Q: A leucine sits between glutamates on one helix of this target, an LpdD-like chaperone-like domain-containing protein from Schekmanbacteria bacterium. How does a nanobody approach it?

Target: MKISSGKGRTKVTIEARILGNDLLISLYGGTKPHIGAVALSVTRRSLKNRKKKSASTSILTLTGHKDDLIAKSVAEKVSTELGRNVVVAAGVHIEKAKDEEILKIIEESEKCADKIIRRFTSMK

Starting nanobody: QVQLQESGGGLVQAGGSLRLSCAASGSTSGINQMGWYRQAPGKQRELVAVIVYGIILYADSVKGRFTISRDNAKNTVYLQMDSLRPEDTAVYYCNARVRDRLTQDYWGQGTQVTVSS

Computed backbone of the complex, before any changes:
């Protein structure tokens, strides 16, 4: 499954592969896509309150603080909302990025996560 | 639901300073972004400054003149605006992004900042 959000230099692409009940996700974009961070989110539910969803996340950072924050944010959100284990490999690089472009990348990454969640939620 | 309350706008002479505040209340535990946008008459709303996952970002037009800060205990962000120029005249809107079921944006009602020559 391949979904994009945004356009131009700030376009973000998310690809999700189903591995049984788990998701393997790549998130990339900008002028030099790469892998800057990998996040693994493991879903959990409280035995006392089955309505509480949470995730424990581990992060491997390769090159950039922004990529690890994006990987963590997307992995936690998708894992928490879908109740599945999720791996996100994230890398977005814009040469000489303006702060507005960095914010846009973060926003488009979150929109991609929302689109993945909508696709996997059992909706009519 | 998140409610945002802005304060601190007004009229100021060019070269002067103002400090804006925005307090978030309600279901604030999922807020991952807070900051300020502005809209001048006849123009599109544009970024001023934002804190997102602890990263501070500024529009180029305000870098070095404006400083955003956050009091996490109060869920409040501040915008210190120094060396104000007439082109900074706009309605300033507080924004918060909440991570709930899906990403949701909340906006304040806006506060007017007018910078006279």
């Amino acid at each position: 499954m391949k979904i994009s959000s945004g356009k131009g230099r700030t376009k973000v692409t998310i690809e999700a592969r189903i591995l049984g009940n788990d998701l393997l996700i790549s998130l990339y974009g900008g002028t030099k896509p790469h892998i800057g961070a990998v996040a693994l989110s493991v879903t959990r539910r409280s035995l006392k309150n089955r309505k509480k969803k949470s995730a424990s996340t581990s992060i491997l950072t390769l090159t950039g603080h922004k990529d690890d924050l994006i990987a963590k944010s997307v992995a936690e959100k998708v894992s928490t909302e879908l109740g599945r284990n999720v791996v996100v490999a994230a890398g977005v690089h814009i040469e000489k990025a303006k702060d507005e472009e960095i914010l846009k990348i973060i926003e488009e990454s979150e929109k991609c996560a929302d689109k993945i969640i909508r696709r996997f939620t059992s909706m009519k | 639901q998140v409610q945002l309350q802005e304060s601190g706008g007004g009229l100021v002479q060019a070269g002067g300073s103002l400090r804006l505040s925005c307090a978030a209340s309600g279901s604030t535990s999922g807020i991952n972004q807070m900051g300020w946008y502005r809209q001048a008459p006849g123009k599109q709303r544009e970024l001023v400054a934002v804190i997102v996952y602890g990263i501070i970002l500024y529009a180029d037009s305000v870098k070095g003149r404006f400083t955003i800060s956050r009091d996490n205990a109060k869920n409040t962000v501040y915008l210190q605006m120094d060396s104000l120029r007439p082109e900074d005249t706009a309605v300033y809107y507080c924004n918060a992004r909440v991570r709930d079921r899906l990403t949701q944006d909340y906006w304040g009602q806006g506060t007017q900042v007018t910078v006279s020559s």

A: Numbering sequentially along each chain, that is target L103, covered by binder L47, V50 and L57. Binder CDR3 reaches toward target K77, E107, E110 and D114. All structures and binding changes here are computed predictions, not measurements. The best design so far serves as the template, and swaps always name binder residues.

Q: What do I56V, L57R and D100S do?

A: Predicted affinity falls sharply, and the placement becomes uncertain. Binder I56 and D100 only graze the target, but L57 rests against target D99, I102 and L103. A charge may suit that partly greasy pocket poorly.

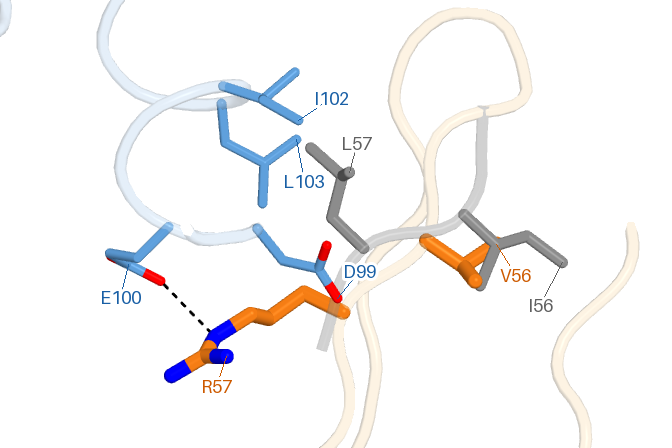
L57R and I56V near target D99, I102 and L103, with old side chains gray, new ones orange and target residues blue. Only one of the repeated predictions is pictured each time, with dashes for its possible hydrogen bonds; the text follows the consensus of the predictions, so the two can differ.

Q: And R99K, D100R and T103L?

A: Predicted affinity is far lower, with no reliable docking. In the template, binder R99 hydrogen-bonds to the backbone of target S73, and binder T103 to target K77 and D114. Leucine's side chain cannot form such bonds.

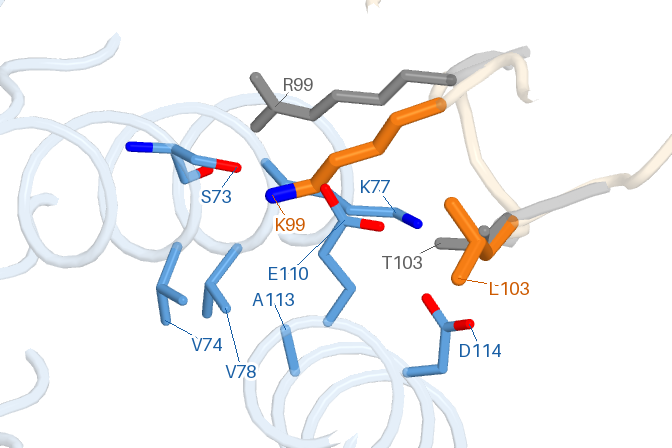
R99K and T103L laid onto the earlier pose, near target S73, K77 and D114.

Q: How about Y53R, I55F and A59G?

A: Predicted affinity decreases steeply. Binder R53 forms a salt bridge with target E110 but gives up tyrosine's contacts with target L69 and S73. Binder F55 reaches more surface, yet V52 loses target I106. The new contacts apparently do not compensate.

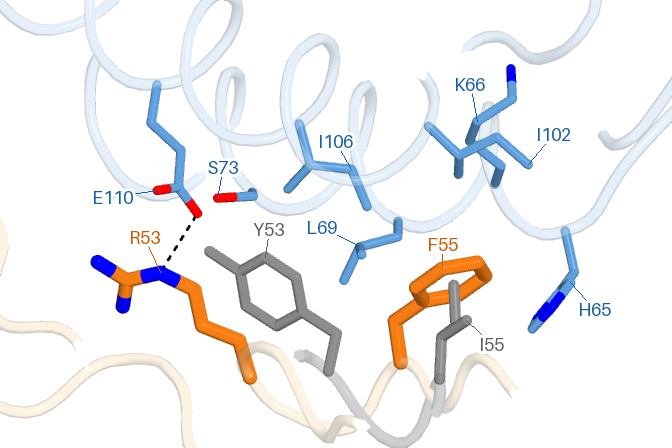
Y53R and I55F near target L69, S73, I106 and E110.

Q: What comes of R99W with D100E?

A: Predicted affinity rises, making this the template. Where arginine met target S73 and K77, tryptophan also spreads over V74, E110 and A113 and hydrogen-bonds to D114. The backbones of binder W99 and E100 both bond to target K77. The broad ring plausibly fills the space between helices better.

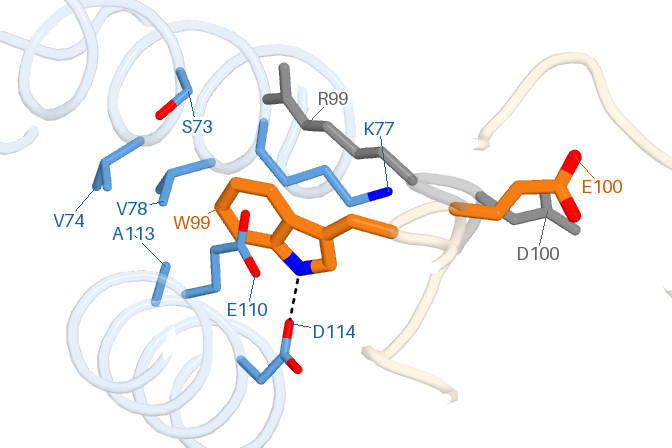
R99W and D100E near target V74, K77, E110, A113 and D114.

Q: What about Y58L and L102T in CDR2 and CDR3?

A: The pair is predicted to be very harmful, and the binder shifts. Its residue 58 loses a backbone hydrogen bond to target D99, while its residue 102 leaves target D114 and R118. Threonine may be too small to span that gap.

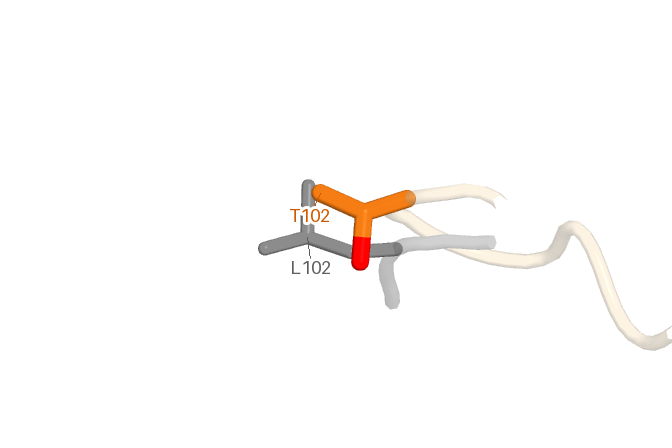
L102T, with the old binder laid onto the new pose and no target residue close enough to draw.

Q: Do I55V, L57I and T103I change much?

A: Predicted affinity falls a long way, leaving no trustworthy pose. The template's I55 touches target L69, and its T103 bonds to target D114. At binder 57, isoleucine branches nearer the backbone and may fit against target I102 and L103 less well than leucine.

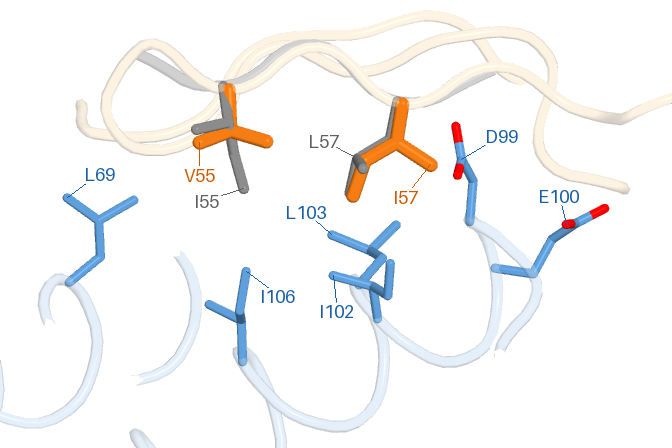
L57I and I55V laid onto the earlier pose, near target L69, I102 and L103.

Q: What happens with I56R and L102R?

A: Predicted affinity is much lower. Neither arginine finds a lasting partner, and binder R97 loses its salt bridge with target E110. Binder L102 lies against target D114 and R118, where a positive charge might be repelled by the latter.

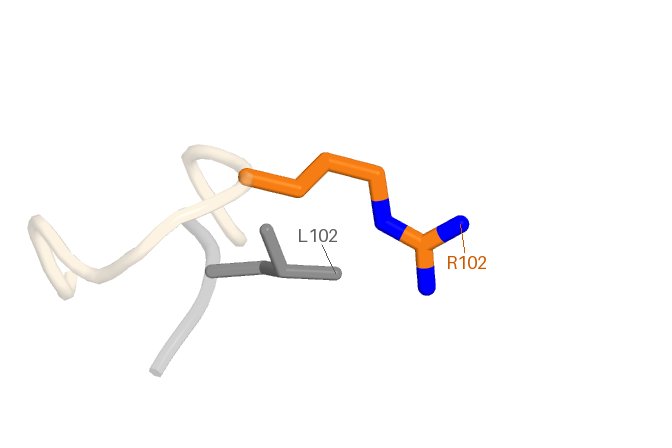
L102R, with the old binder laid onto the new pose and no target residue within drawing range.

Q: And Q33R, I55L and T103I?

A: Predicted affinity increases, and all three carry forward. Binder R33 turns a hydrogen bond with target E107 into a salt bridge, while L55 keeps target L69. Binder I103 trades bonds to target D114 for contact with E110 and K111, whose stems offer nonpolar surface. T103I also appears in the much weaker predicted design with L57I, so its own contribution is unclear.

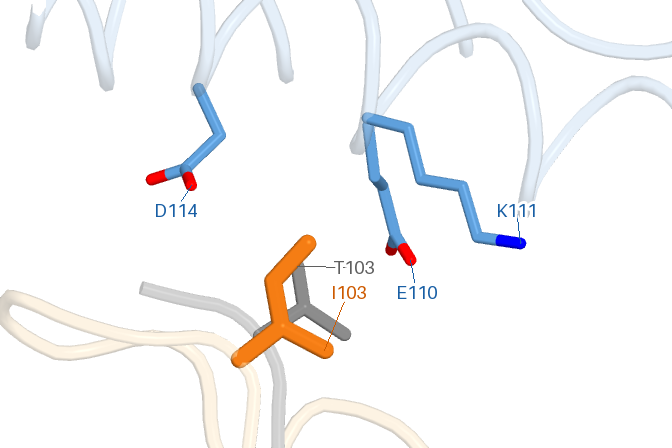
T103I near target E110, K111 and D114.

Q: How do Y53D and L55H fare?

A: Predicted affinity decreases greatly. Binder H55 still meets target L69, but D53 loses tyrosine's contacts with target S73 and I106 and its hydrogen bond to E110. Aspartate is short, and its charge probably sits badly near that glutamate.

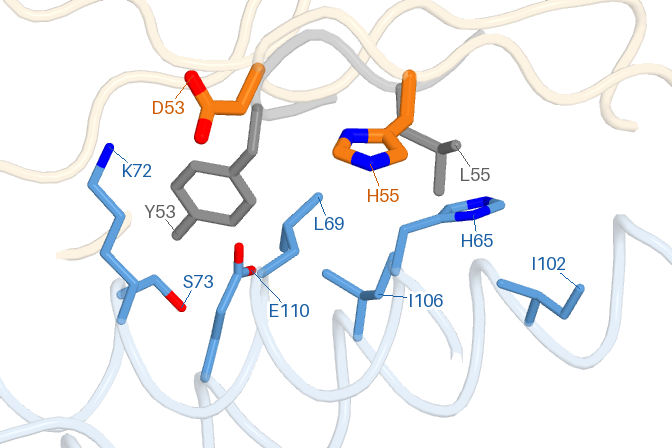
Y53D and L55H near target L69, S73, I106 and E110.

Q: What of V50M, V52S and L57I?

A: They are predicted to be very harmful, and the pose is doubtful. In the template these positions cover target I102, L103 and I106. Reshaping them together, with a polar serine among them, may spoil the hydrophobic fit.

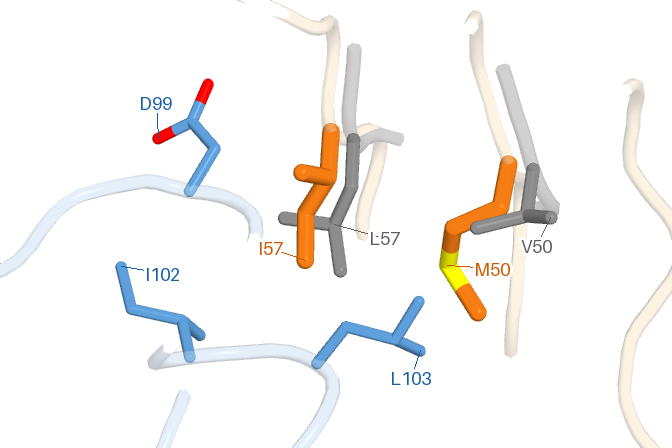
L57I and V50M near target D99, I102 and L103.

Q: And L57M, R97H and W99F?

A: Predicted affinity falls heavily, with no dependable placement. Histidine is shorter and mostly neutral, a poor substitute in binder R97's salt bridge with target E110. Phenylalanine offers less ring to target K77 and A113, and the leucine beside target L103 changes too. Any of these could matter.

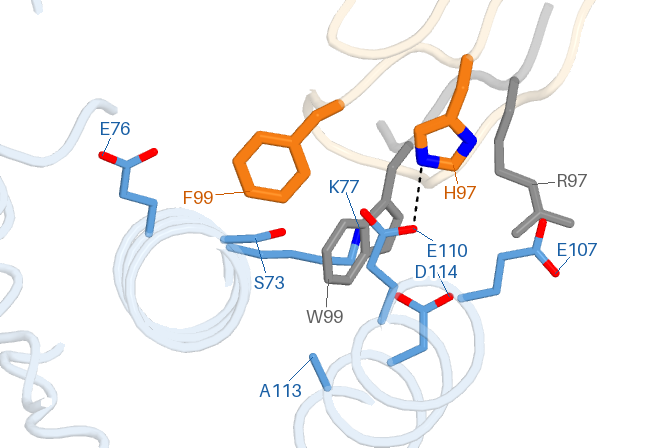
W99F and R97H near target K77, E107, E110 and A113.

Q: What do N32T, A59H and L102Y do?

A: Predicted affinity is higher, so this becomes the template. Binder H59 hydrogen-bonds to target E100, which alanine only brushes. Binder Y102 settles against target R118, a common pairing of ring and arginine. These gains seem to outweigh binder 32's lost hydrogen bond to target E110.

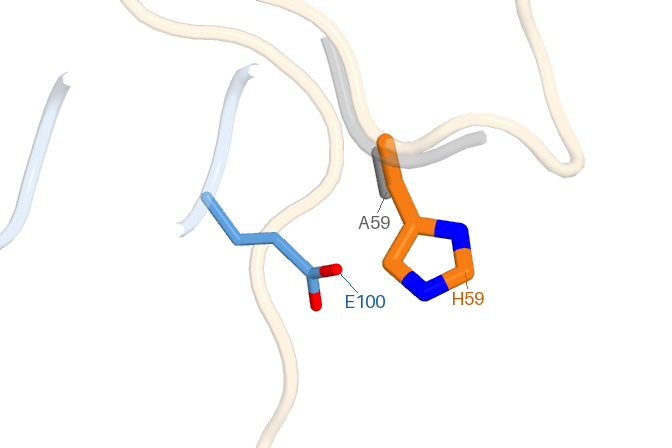
A59H beside target E100.

Q: How about Y53D, L57H and Y58S?

A: Predicted affinity is far lower, and the docking is unresolved. The swaps remove the ring against target I106 and E110, put a polar group beside target L103, and alter the residue whose backbone bonds to target D99.

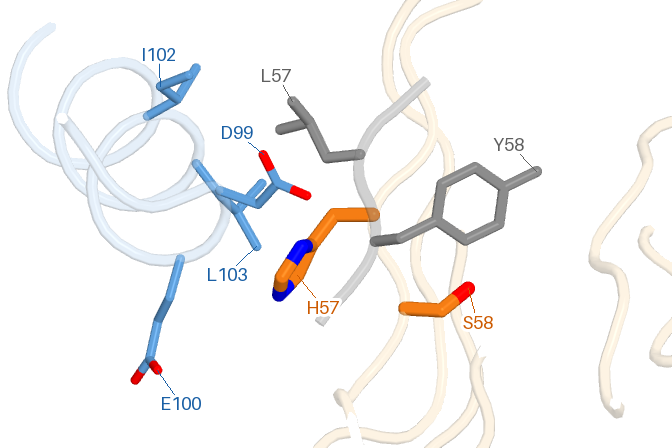
L57H and Y58S near target D99, I102 and L103.

Q: What about R33Q, W99R and E100G?

A: Predicted affinity decreases. Binder Q33 lacks the salt bridge with target E107, and R99 keeps only target E110 from tryptophan's wide footprint. Binder G100 still bonds to target K77 through its backbone, so that link needs no side chain.

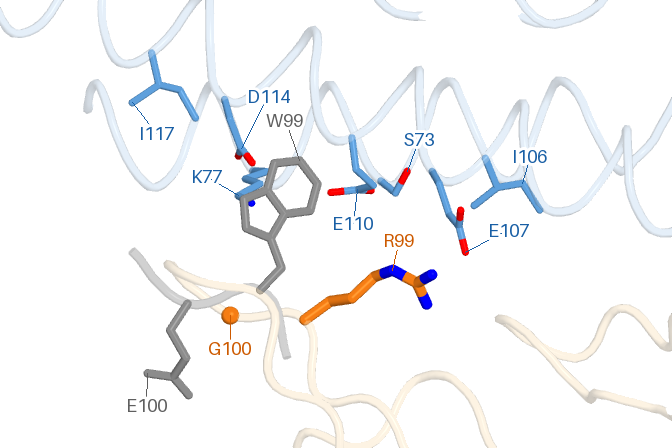
W99R and E100G near target K77, E110 and D114.

Q: And V50I with R101S?

A: Predicted affinity falls. Binder I50 still touches target L103, and binder 101 stays peripheral. Binder Y53 loses some contact with target E110, but the contacts offer little explanation.

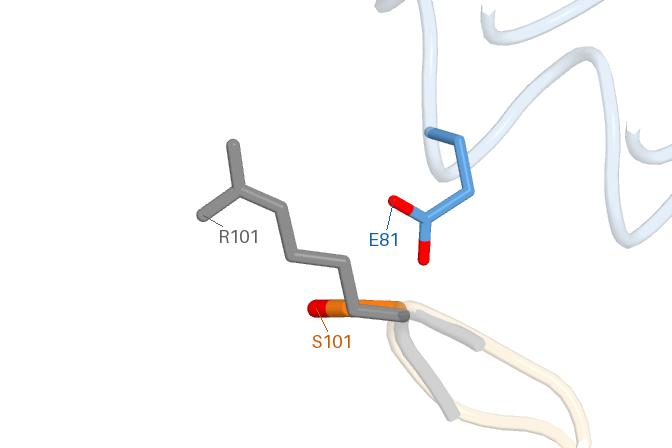
R101S near target E81.

Q: What comes of V52P and W99R?

A: The pair is predicted to be harmful. Binder P52 touches target L103 as well as I106. Binder R99 gains a salt bridge with target D114 but loses A113 and the backbone bond to K77. Ring coverage may matter more here than charge, though proline could also strain CDR2.

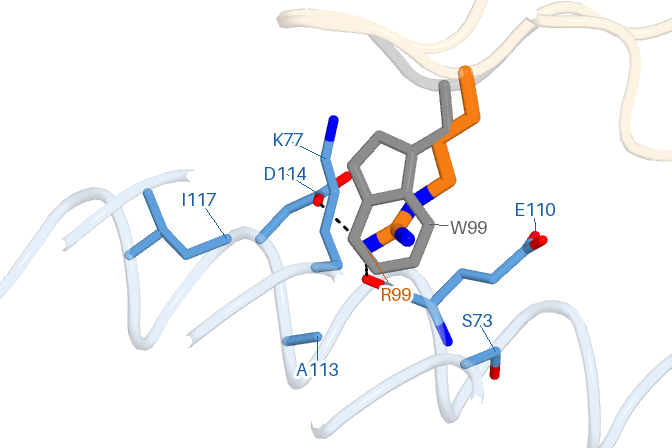
W99R near target K77, E110, A113 and D114.

Q: And V52T, Y53I and R101Y?

A: Predicted affinity is lower. Binder T52 only skims target I106, and Y101 makes glancing contacts. Binder I53 reaches target L69 and I70 but loses the hydrogen bond to E110, suggesting that nonpolar contact alone cannot replace tyrosine.

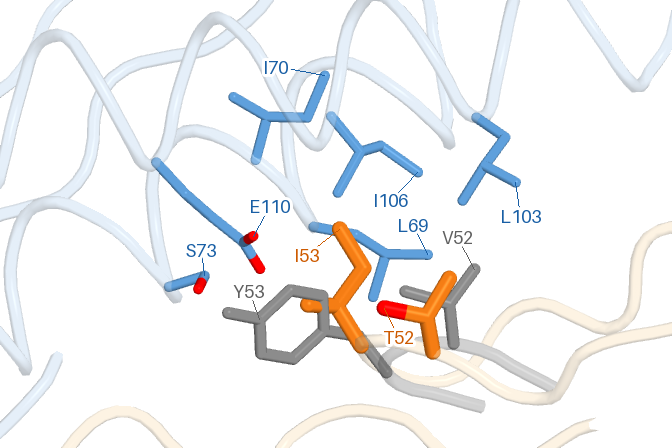
Y53I and V52T near target L69, I70, I106 and E110.

Q: Which design is best overall?

A: The one combining N32T, Q33R, I55L, A59H, R99W, D100E, L102Y and T103I. Its predicted affinity is far higher than the start's, and its interface is confidently modelled.

Final nanobody: QVQLQESGGGLVQAGGSLRLSCAASGSTSGITRMGWYRQAPGKQRELVAVIVYGLILYHDSVKGRFTISRDNAKNTVYLQMDSLRPEDTAVYYCNARVWERYIQDYWGQGTQVTVSS

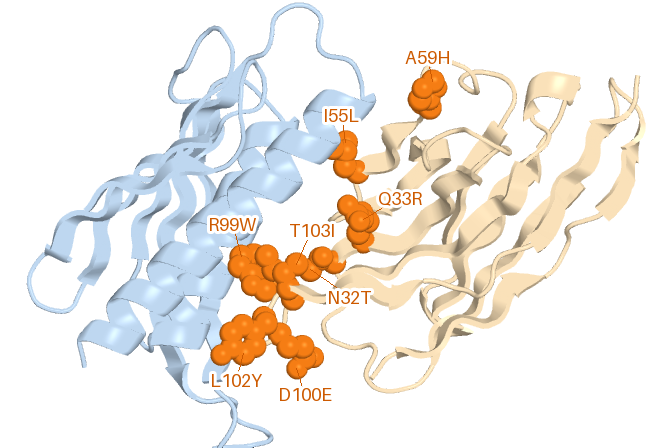
The final complex, target pale blue and binder pale orange, with side chains that differ from the start as orange spheres.

Q: What does this target want from a binder?

A: Swaps come in groups, so individual preferences are inferences. The predictions favor aliphatic side chains at binder 47, 50, 52, 55 and 57, covering target L69, I102, L103 and I106. They favor aromatics at binder 53, 99 and 102: tyrosine bonding to target E110, tryptophan across target K77 and A113, and tyrosine against target R118.

Target acids are met by positive or hydrogen-bonding partners: binder R33 for E107, R97 for E110, K63 for D99 and H59 for E100. Backbone bonds from binder 58 to target D99, and from binder 99 and 100 to target K77, brace the ends.

The predictions argue against replacing binder L57, even conservatively, or giving up Y53 or W99. They also discourage adding arginine indiscriminately: despite the acidic surface, designs that introduce it at binder 53, 56, 57, 99, 100 or 102 all have lower predicted affinity.